Tuning an antibody against a YdhG-like protein

The target is a YdhG-like domain-containing protein from the bacterial family Streptomycetaceae, and the sequence here may be just one domain of it. The site spans strands, loops and some helix, and it is rich in aromatic and positively charged side chains.

Target sequence: MDRVQEYIDAIPPGHRPLFDRVSGLILKEFPQVSVALSYGMPTYRVGKRRLYIGVWWHGVSIYGWGTDRDGGFSARHPTLISGKATIRLRSMDMAAVTDDELRALIRAALTA

Starting antibody Fv: VH: EVQLVQSGAEVKKPGASVKVSCKASGYTFTSYVMHWVRQAPGQGLEWIGGIDPGSGNTFYRRKFQGRVTMTADTSTSTVYMELSSLRSEDTAVYYCARSDEDRDIFYYWGQGTLVTVSS VL: DVQVTQSPSSLSASVGDRVTITCRSSESVEEGDGGDYISWYLHKPGKAPQLLIYETSKRASGVPDRFSGSGSGTDFTLTISSLQPEDFATYYCQQFLGAYATFGQGTKVEIK

Computed backbone of the complex, before any changes:
Amino acid sequence: MDRVQEYIDAIPPGHRPLFDRVSGLILKEFPQVSVALSYGMPTYRVGKRRLYIGVWWHGVSIYGWGTDRDGGFSARHPTLISGKATIRLRSMDMAAVTDDELRALIRAALTA
Amino acid sequence: EVQLVQSGAEVKKPGASVKVSCKASGYTFTSYVMHWVRQAPGQGLEWIGGIDPGSGNTFYRRKFQGRVTMTADTSTSTVYMELSSLRSEDTAVYYCARSDEDRDIFYYWGQGTLVTVSS
Amino acid sequence: DVQVTQSPSSLSASVGDRVTITCRSSESVEEGDGGDYISWYLHKPGKAPQLLIYETSKRASGVPDRFSGSGSGTDFTLTISSLQPEDFATYYCQQFLGAYATFGQGTKVEIK
């Protein structure tokens, strides 16, 4: 019934800790956030802002953060940017990005 | 040099299952994801899913979830795709394709396997 | 699931013609940014598909420079500047989001 929980339950075990880390940081920063399946992945919405958080083959991907709404993430981690605007985190290297950096990204992306 | 060689054509009846193989050579098998793409007569390309042979992780298009199983045998560098509960609309050429580790592209493809589902 | 729609579905052209094919994603992750890279493939009956363009505008190895790609957001274009006899084929755009790939329905380029 819950499409989001169905997605989360199907996340490969090797990627689940990284997904839970990112999801947990969003939920802490924005307790009022709504979560629904959009673009085939969990989407976290605050007002008209949103982040799409999905899995890819080697970890977790983040979409929707905006060109100037990333809290400096792209400048600090250019090798984690795929294409124009996709962040690709790797589960085998979760420590390469700090929680403070992820919180800065989340705040920049979801604050109006 | 990278080669992907698929098993031969199959003829099946509705309700049966088919298992297509894709043998890889010329690269480190466990370092790259293998995907399956099909084309039914008169139709376009349709992505079915993929498998990471290094971890065994799979991702399937929702349409195929519950009917498709992908497995990898690292000792033979072979990926298998099994599609069950076959229908006539599953008649298609099935391709394996390898994605690049750093890019979402299908540069290397198998030769294709025709699966015909008919009563 | 994300839908990717090509236009036109088919076209007739002569050798030497300039051909333009468009690809539209059903959703952009955000207007003009995020998750919007497109690849283009050529497919002839009886042969495996062939990668032409990746990351919207980069030519794959061995692909002639008459093939070019452009676009952003939800709208992307493949251009063949001077059609050659070997270019009569069906062309597909393709987008990945996370681990999931979606192909357009194809554009058949036929000899006039």
């Amino acid at each position: 019934m819950d499409r989001v929980q169905e997605y989360i339950d199907a996340i490969p075990p090797g990627h689940r800790p990284l997904f839970d880390r990112v999801s947990g940081l969003i939920l802490k920063e924005f307790p009022q956030v709504s979560v629904a399946l959009s673009y085939g992945m969990p989407t976290y919405r605050v007002g008209k802002r949103r982040l799409y958080i999905g899995v890819w083959w080697h970890g977790v991907s983040i979409y929707g953060w905006g060109t100037d709404r990333d809290g400096g993430f792209s400048a600090r981690h250019p090798t984690l940017i795929s294409g124009k605007a996709t962040i690709r985190l790797r589960s085998m290297d979760m420590a390469a990005v700090t929680d403070d950096e992820l919180r800065a990204l989340i705040r920049a992306a979801l604050t109006a | 040099e990278v080669q992907l060689v698929q098993s031969g054509a199959e003829v099946k009846k509705p309700g049966a299952s088919v298992k297509v193989s894709c043998k890889a050579s010329g690269y480190t098998f466990t370092s790259y994801v293998m995907h399956w793409v099909r084309q039914a007569p008169g139709q376009g390309l349709e992505w079915i899913g993929g498998i990471d042979p290094g971890s065994g992780n799979t991702f399937y298009r929702r349409k195929f979830q519950g009917r498709v199983t992908m497995t990898a045998d690292t000792s033979t560098s072979t990926v298998y795709m099994e599609l069950s509960s076959l229908r006539s609309e599953d008649t298609a050429v099935y391709y394996c394709a390898r994605s690049d580790e750093d890019r979402d592209i299908f540069y290397y493809w198998g030769q294709g396997t025709l699966v015909t589902v008919s009563s | 699931d994300v839908q990717v729609t090509q236009s036109p579905s088919s076209l007739s052209a002569s050798v030497g013609d300039r051909v333009t094919i468009t690809c539209r994603s059903s959703e952009s992750v955000e207007e003009g940014d995020g998750g919007d890279y497109i690849s283009w493939y050529l497919h002839k009956p009886g042969k495996a598909p062939q990668l032409l363009i990746y990351e919207t505008s980069k030519r794959a190895s061995g692909v002639p420079d008459r093939f070019s790609g452009s676009g952003s957001g939800t709208d992307f274009t493949l251009t063949i500047s001077s059609l050659q006899p070997e270019d009569f084929a069906t062309y597909y755009c393709q987008q990945f989001l996370g681990a999931y790939a979606t192909f357009g329905q194809g554009t058949k380029v036929e000899i006039k």

Every structure and outcome below is a computed prediction, with no experiment to confirm it. Numbering is sequential along each chain. Antibody residues are marked heavy or light, and all others belong to the target. Each trial mutates the best design so far, called the parent, and is compared with it.

Trial 1. Problem: Heavy Gly50, in CDR-H2, only grazes target Trp57. What does Gly50Ile do? Solution: It is predicted to impair binding, so the parent stays. The variant has no reliable pose, which leaves no contacts to explain the result.

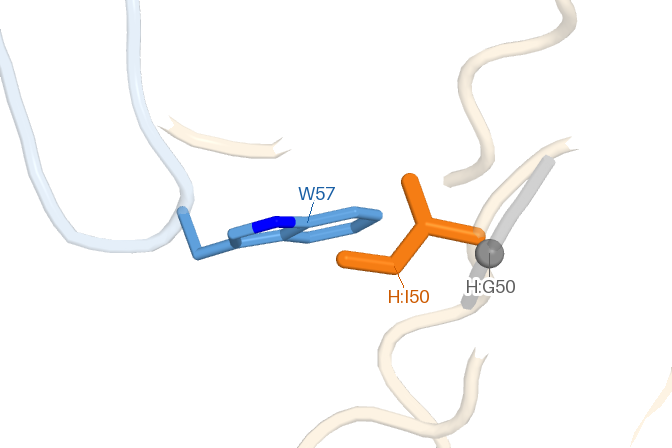
Heavy Gly50Ile laid onto the parent's pose beside target Trp57, with the old side chain gray, the new one orange and target residues blue. Here and below, any dashes link polar atoms that lie close in one sampled model; the description keeps to bonds found in a majority of the models.

Trial 2. Problem: Light Glu27, in CDR-L1, rests against target Tyr39 and hydrogen-bonds to it through its own backbone. How does the shorter acid of Glu27Asp fare? Solution: It is predicted to improve binding greatly and joins the parent. Light Asp27 touches Ser38 and Tyr39 and bonds to the Tyr39 backbone. Light Val29 leaves Tyr39, but light Gly32 bonds to it, while light Glu30 and Asp33 form salt bridges with target Arg45 and Arg50. The shorter side chain probably lets this acidic loop settle against the arginines.

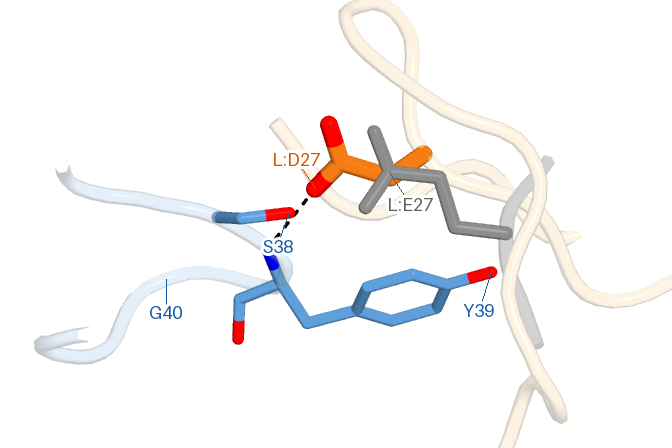
Light Glu27Asp with target Ser38, Tyr39 and Gly40, the old binder laid onto the new pose.

Trial 3. Problem: Heavy Glu101, in CDR-H3, touches and hydrogen-bonds to His58 and forms a salt bridge with Arg90. What follows from Glu101Tyr? Solution: Predicted binding is impaired, and the glutamate stays. The tyrosine touches both residues and hydrogen-bonds to Arg90, but a neutral ring probably cannot replace the charge pair. Two light-chain hydrogen bonds also disappear.

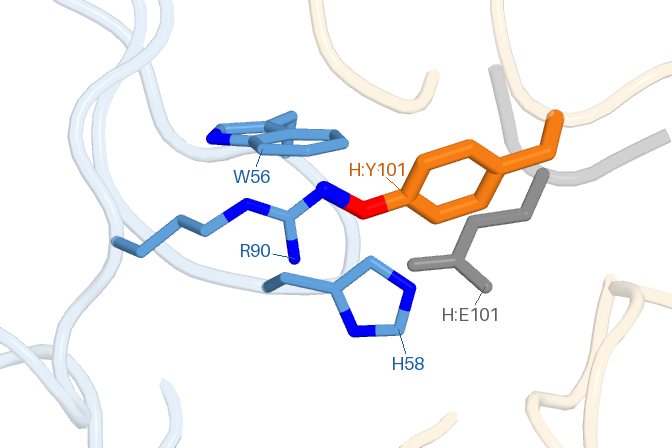
Heavy Glu101Tyr with target Trp56, His58 and Arg90.

Trial 4. Problem: Light Asp36, in CDR-L1, lies against Gly83 and Lys84, bonding to Thr86 and the backbone of Lys84 and Ala85. What happens when Asp36Arg reverses its charge? Solution: The reversal is predicted to impair binding and is dropped. The arginine touches Tyr63, the pose shifts, and light Asp27 and Glu30 lose their bonds to target Tyr39 and Arg45. A long, positive side chain may sit poorly on such a basic surface.

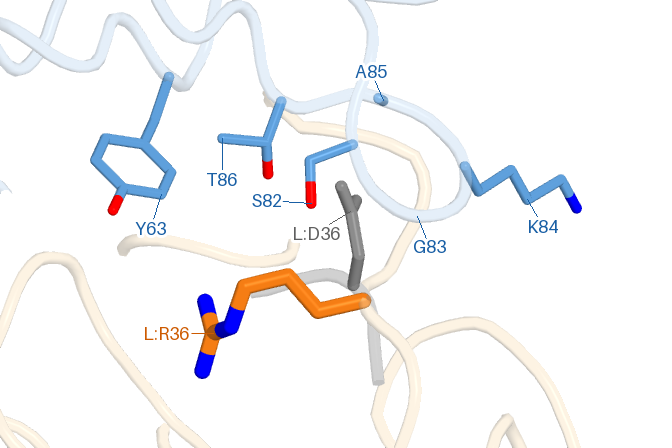
Light Asp36Arg with target Tyr63 and Ser82 through Thr86.

Trial 5. Problem: Light Gly34, also in CDR-L1, makes only glancing contact with Tyr39. What does Gly34Ile change? Solution: Binding is predicted to improve, making this the new parent. The isoleucine nestles against Tyr39, Tyr52 and Tyr63, and light Glu30 takes over the Arg50 salt bridge from light Asp33. Burying a hydrophobic side chain among aromatic rings is the likely benefit.

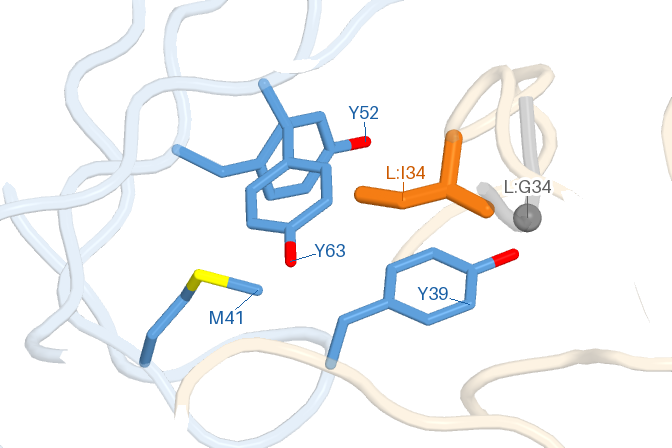
Light Gly34Ile with target Tyr39, Met41, Tyr52 and Tyr63.

Trial 6. Problem: Heavy Asp104, in CDR-H3, forms a salt bridge with Arg88. How does Asp104Ala compare? Solution: The mutation is predicted to impair binding, so it is left behind. Alanine makes no lasting target contact, and heavy His35 loses touch with Trp57. The cost probably comes from removing an interaction and supplying nothing in return.

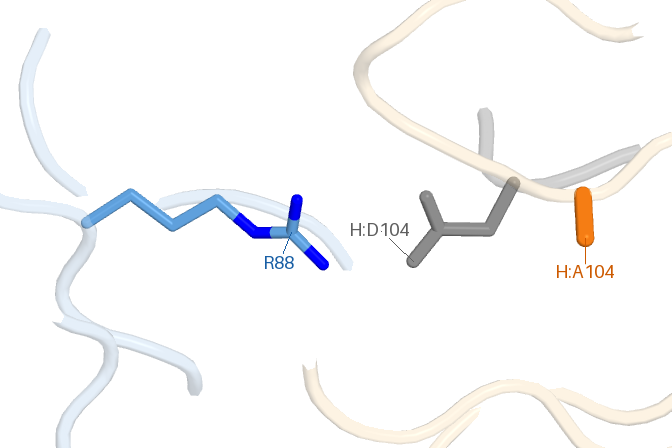
Heavy Asp104Ala with target Arg88.

Trial 7. Problem: Light Asp27 touches Ser38 and Tyr39 and bonds to the Tyr39 backbone. What is the effect of Asp27Met? Solution: The prediction is impaired binding, and the aspartate remains. Methionine still touches Tyr39, but the hydrogen bond goes, as does a salt bridge between light Asp1 and target Arg3. With glutamate also ranking below aspartate, a short polar side chain seems to fit best.

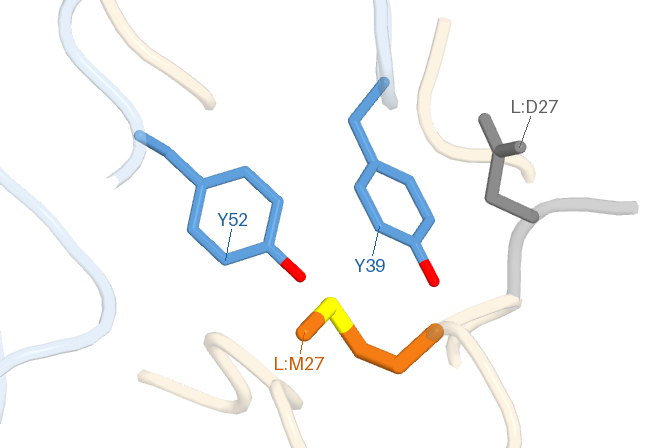
Light Asp27Met with target Tyr39 and Tyr52, the old binder laid onto the new pose.

Trial 8. Problem: Light Tyr37, in CDR-L1, leans on Gly83 and Lys84. What comes of Tyr37Thr? Solution: Predicted binding is about the same, and the parent is kept. Threonine just brushes Tyr63 and Thr86. Light Asp36 loses its Thr86 bond but picks up contact with Lys84, perhaps making up for the missing ring.

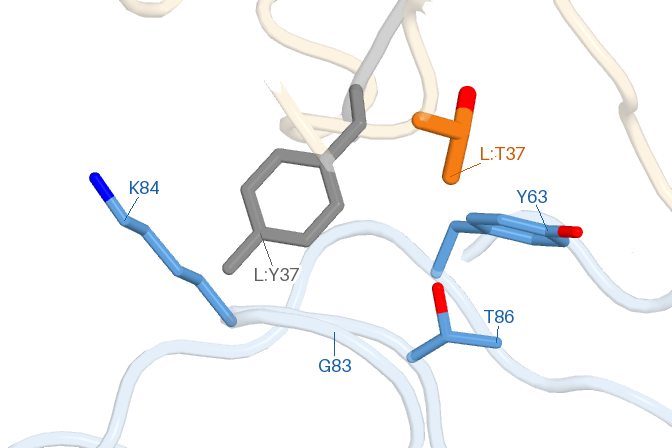
Light Tyr37Thr with target Tyr63, Gly83, Lys84 and Thr86.

Trial 9. Problem: What if light Tyr37Gln replaces that same ring, beside Gly83 and Lys84, with an amide? Solution: Little change in binding is predicted, so tyrosine stays. Glutamine hydrogen-bonds to the side chain and backbone of Ser82. Three quite different residues perform alike, suggesting a tolerant position.

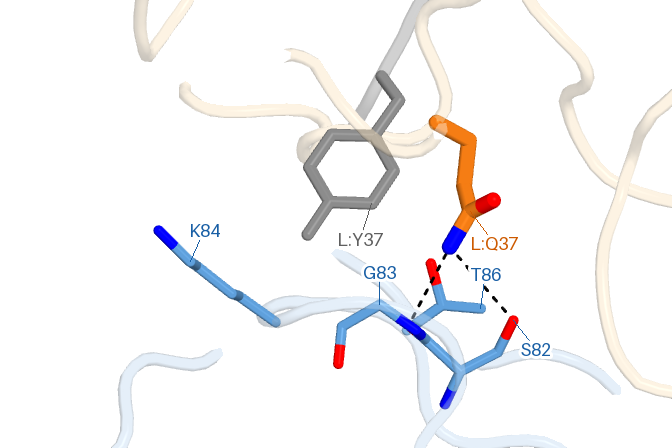
Light Tyr37Gln with target Ser82, Gly83, Lys84 and Thr86.

Trial 10. Problem: Heavy Phe59, in CDR-H2, sits against Pro12, Val55 and Trp57. How does Phe59Leu fare? Solution: It is predicted to impair binding severely and is discarded. Leucine reaches the same three residues, so its partners alone do not explain the drop. Contacts elsewhere are lost, including that of heavy Asp52 with Trp57, and the flat ring may give a fit that branched leucine cannot match.

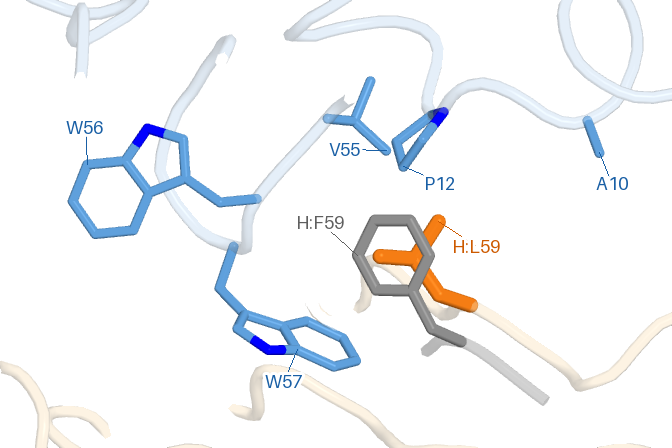
Heavy Phe59Leu with target Pro12, Val55, Trp56 and Trp57.

Trial 11. Problem: Heavy Gly50 still scarcely meets Trp57. What does Gly50Leu do? Solution: Leucine is predicted to impair binding, and glycine is retained. The new side chain contacts Trp57, but heavy His35 no longer does. Since isoleucine also fares worse than glycine, there is probably little room here.

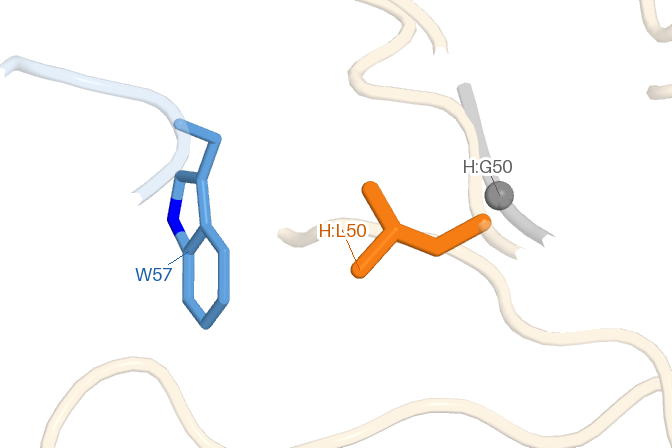
Heavy Gly50Leu with target Trp57.

Trial 12. Problem: Heavy Asp104 pairs with Arg88. What happens with the large ring of Asp104Trp? Solution: Predicted binding holds roughly level, leaving the parent in place. The tryptophan lies against Trp56, Trp57 and Arg88, and light Ala99 gains a backbone bond to Trp57. These contacts plausibly repay the lost salt bridge, as alanine could not.

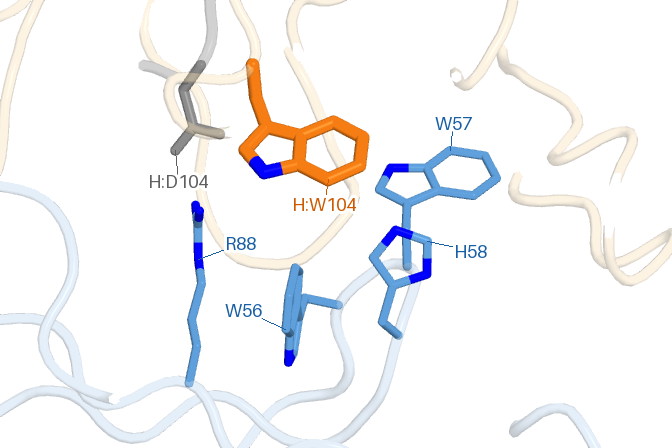
Heavy Asp104Trp with target Trp56, Trp57, His58 and Arg88.

Trial 13. Problem: And what if heavy Asp104Pro replaces that partner of Arg88? Solution: A large impairment of binding is predicted, so aspartate stays. Proline finds no stable contact, and light Glu30 loses its salt bridge to Arg45. Beyond removing the charge, proline restricts the backbone and may distort CDR-H3.

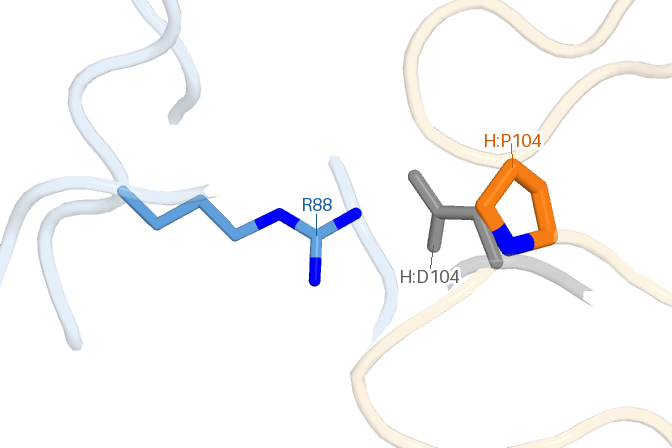
Heavy Asp104Pro with target Arg88.

Trial 14. Problem: Heavy Asp52, in CDR-H2, flanks Trp57. What results from Asp52Gly? Solution: Removing the side chain is predicted to impair binding, and the parent stands. Glycine hardly reaches Trp57, and light Ala99 loses contact with Trp56. The enclosure around these tryptophans probably loosens.

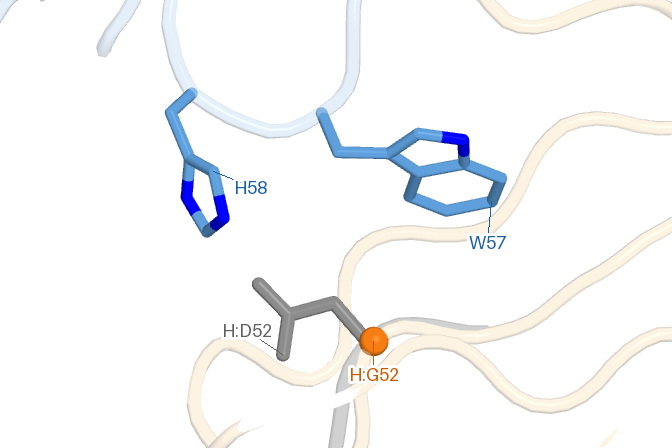
Heavy Asp52Gly with target Trp57 and His58.

Trial 15. Problem: In the current parent, light Asp36 touches Tyr63 and bonds to Thr86 and the Lys84 backbone. What does Asp36Ile do? Solution: It is predicted to improve binding and is carried forward. Isoleucine keeps only the Tyr63 contact. Meanwhile, light Glu31 bonds to Ser38 and takes over from light Glu30 at Tyr39 and Arg45. Arginine also reaches Tyr63, so the gain may come from a compact, uncharged side chain that lets the loop rearrange favorably.

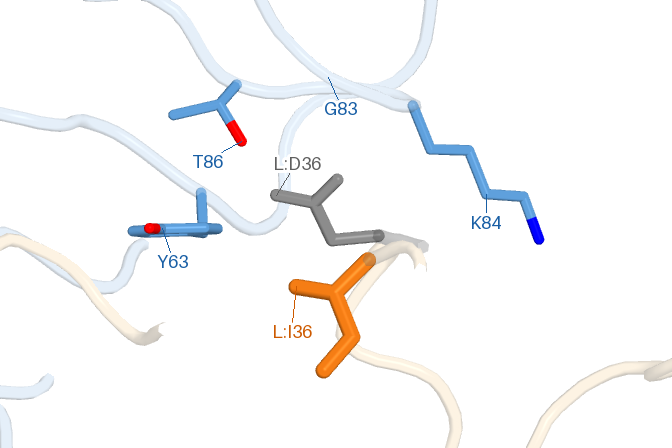
Light Asp36Ile with target Tyr63, Gly83, Lys84 and Thr86.

The best design combines light Glu27Asp, Gly34Ile and Asp36Ile, all in CDR-L1. It is predicted to bind far better than the start, with a confidently modelled interface.

Final antibody Fv: VH: EVQLVQSGAEVKKPGASVKVSCKASGYTFTSYVMHWVRQAPGQGLEWIGGIDPGSGNTFYRRKFQGRVTMTADTSTSTVYMELSSLRSEDTAVYYCARSDEDRDIFYYWGQGTLVTVSS VL: DVQVTQSPSSLSASVGDRVTITCRSSDSVEEGDIGIYISWYLHKPGKAPQLLIYETSKRASGVPDRFSGSGSGTDFTLTISSLQPEDFATYYCQQFLGAYATFGQGTKVEIK

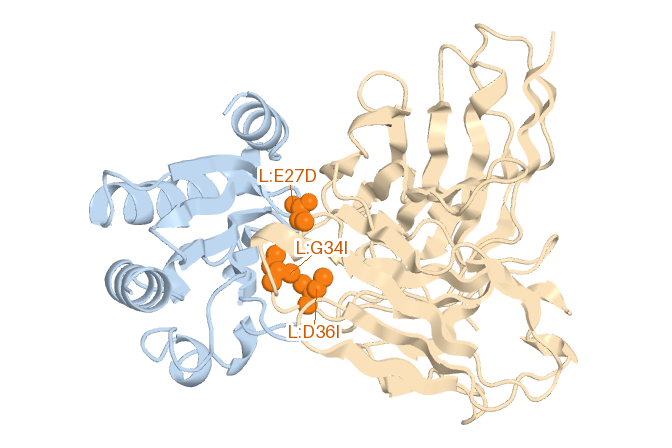
The whole final complex, with the target pale blue, the binder pale orange and the side chains that differ from the start as orange spheres.

So what does this target want? The predictions favor close packing on two aromatic patches, with acids facing the nearby arginines. At target Tyr39, Tyr52 and Tyr63, that means isoleucines at light 34 and 36 and a short aspartate at light 27. Around target Trp57, they favor an aromatic ring at heavy 59, aspartate over glycine at heavy 52, and a tiny glycine at heavy 50.

For the charge pairs, light Glu31 meets Arg45 and Arg50, heavy Glu101 meets Arg90, and heavy Asp104 meets Arg88, although tryptophan serves about as well at heavy 104. Light 37 accepts varied side chains. The predictions argue against bulk at heavy 50, leucine at heavy 59, tyrosine at heavy 101, methionine at light 27, arginine at light 36, and alanine or especially proline at heavy 104.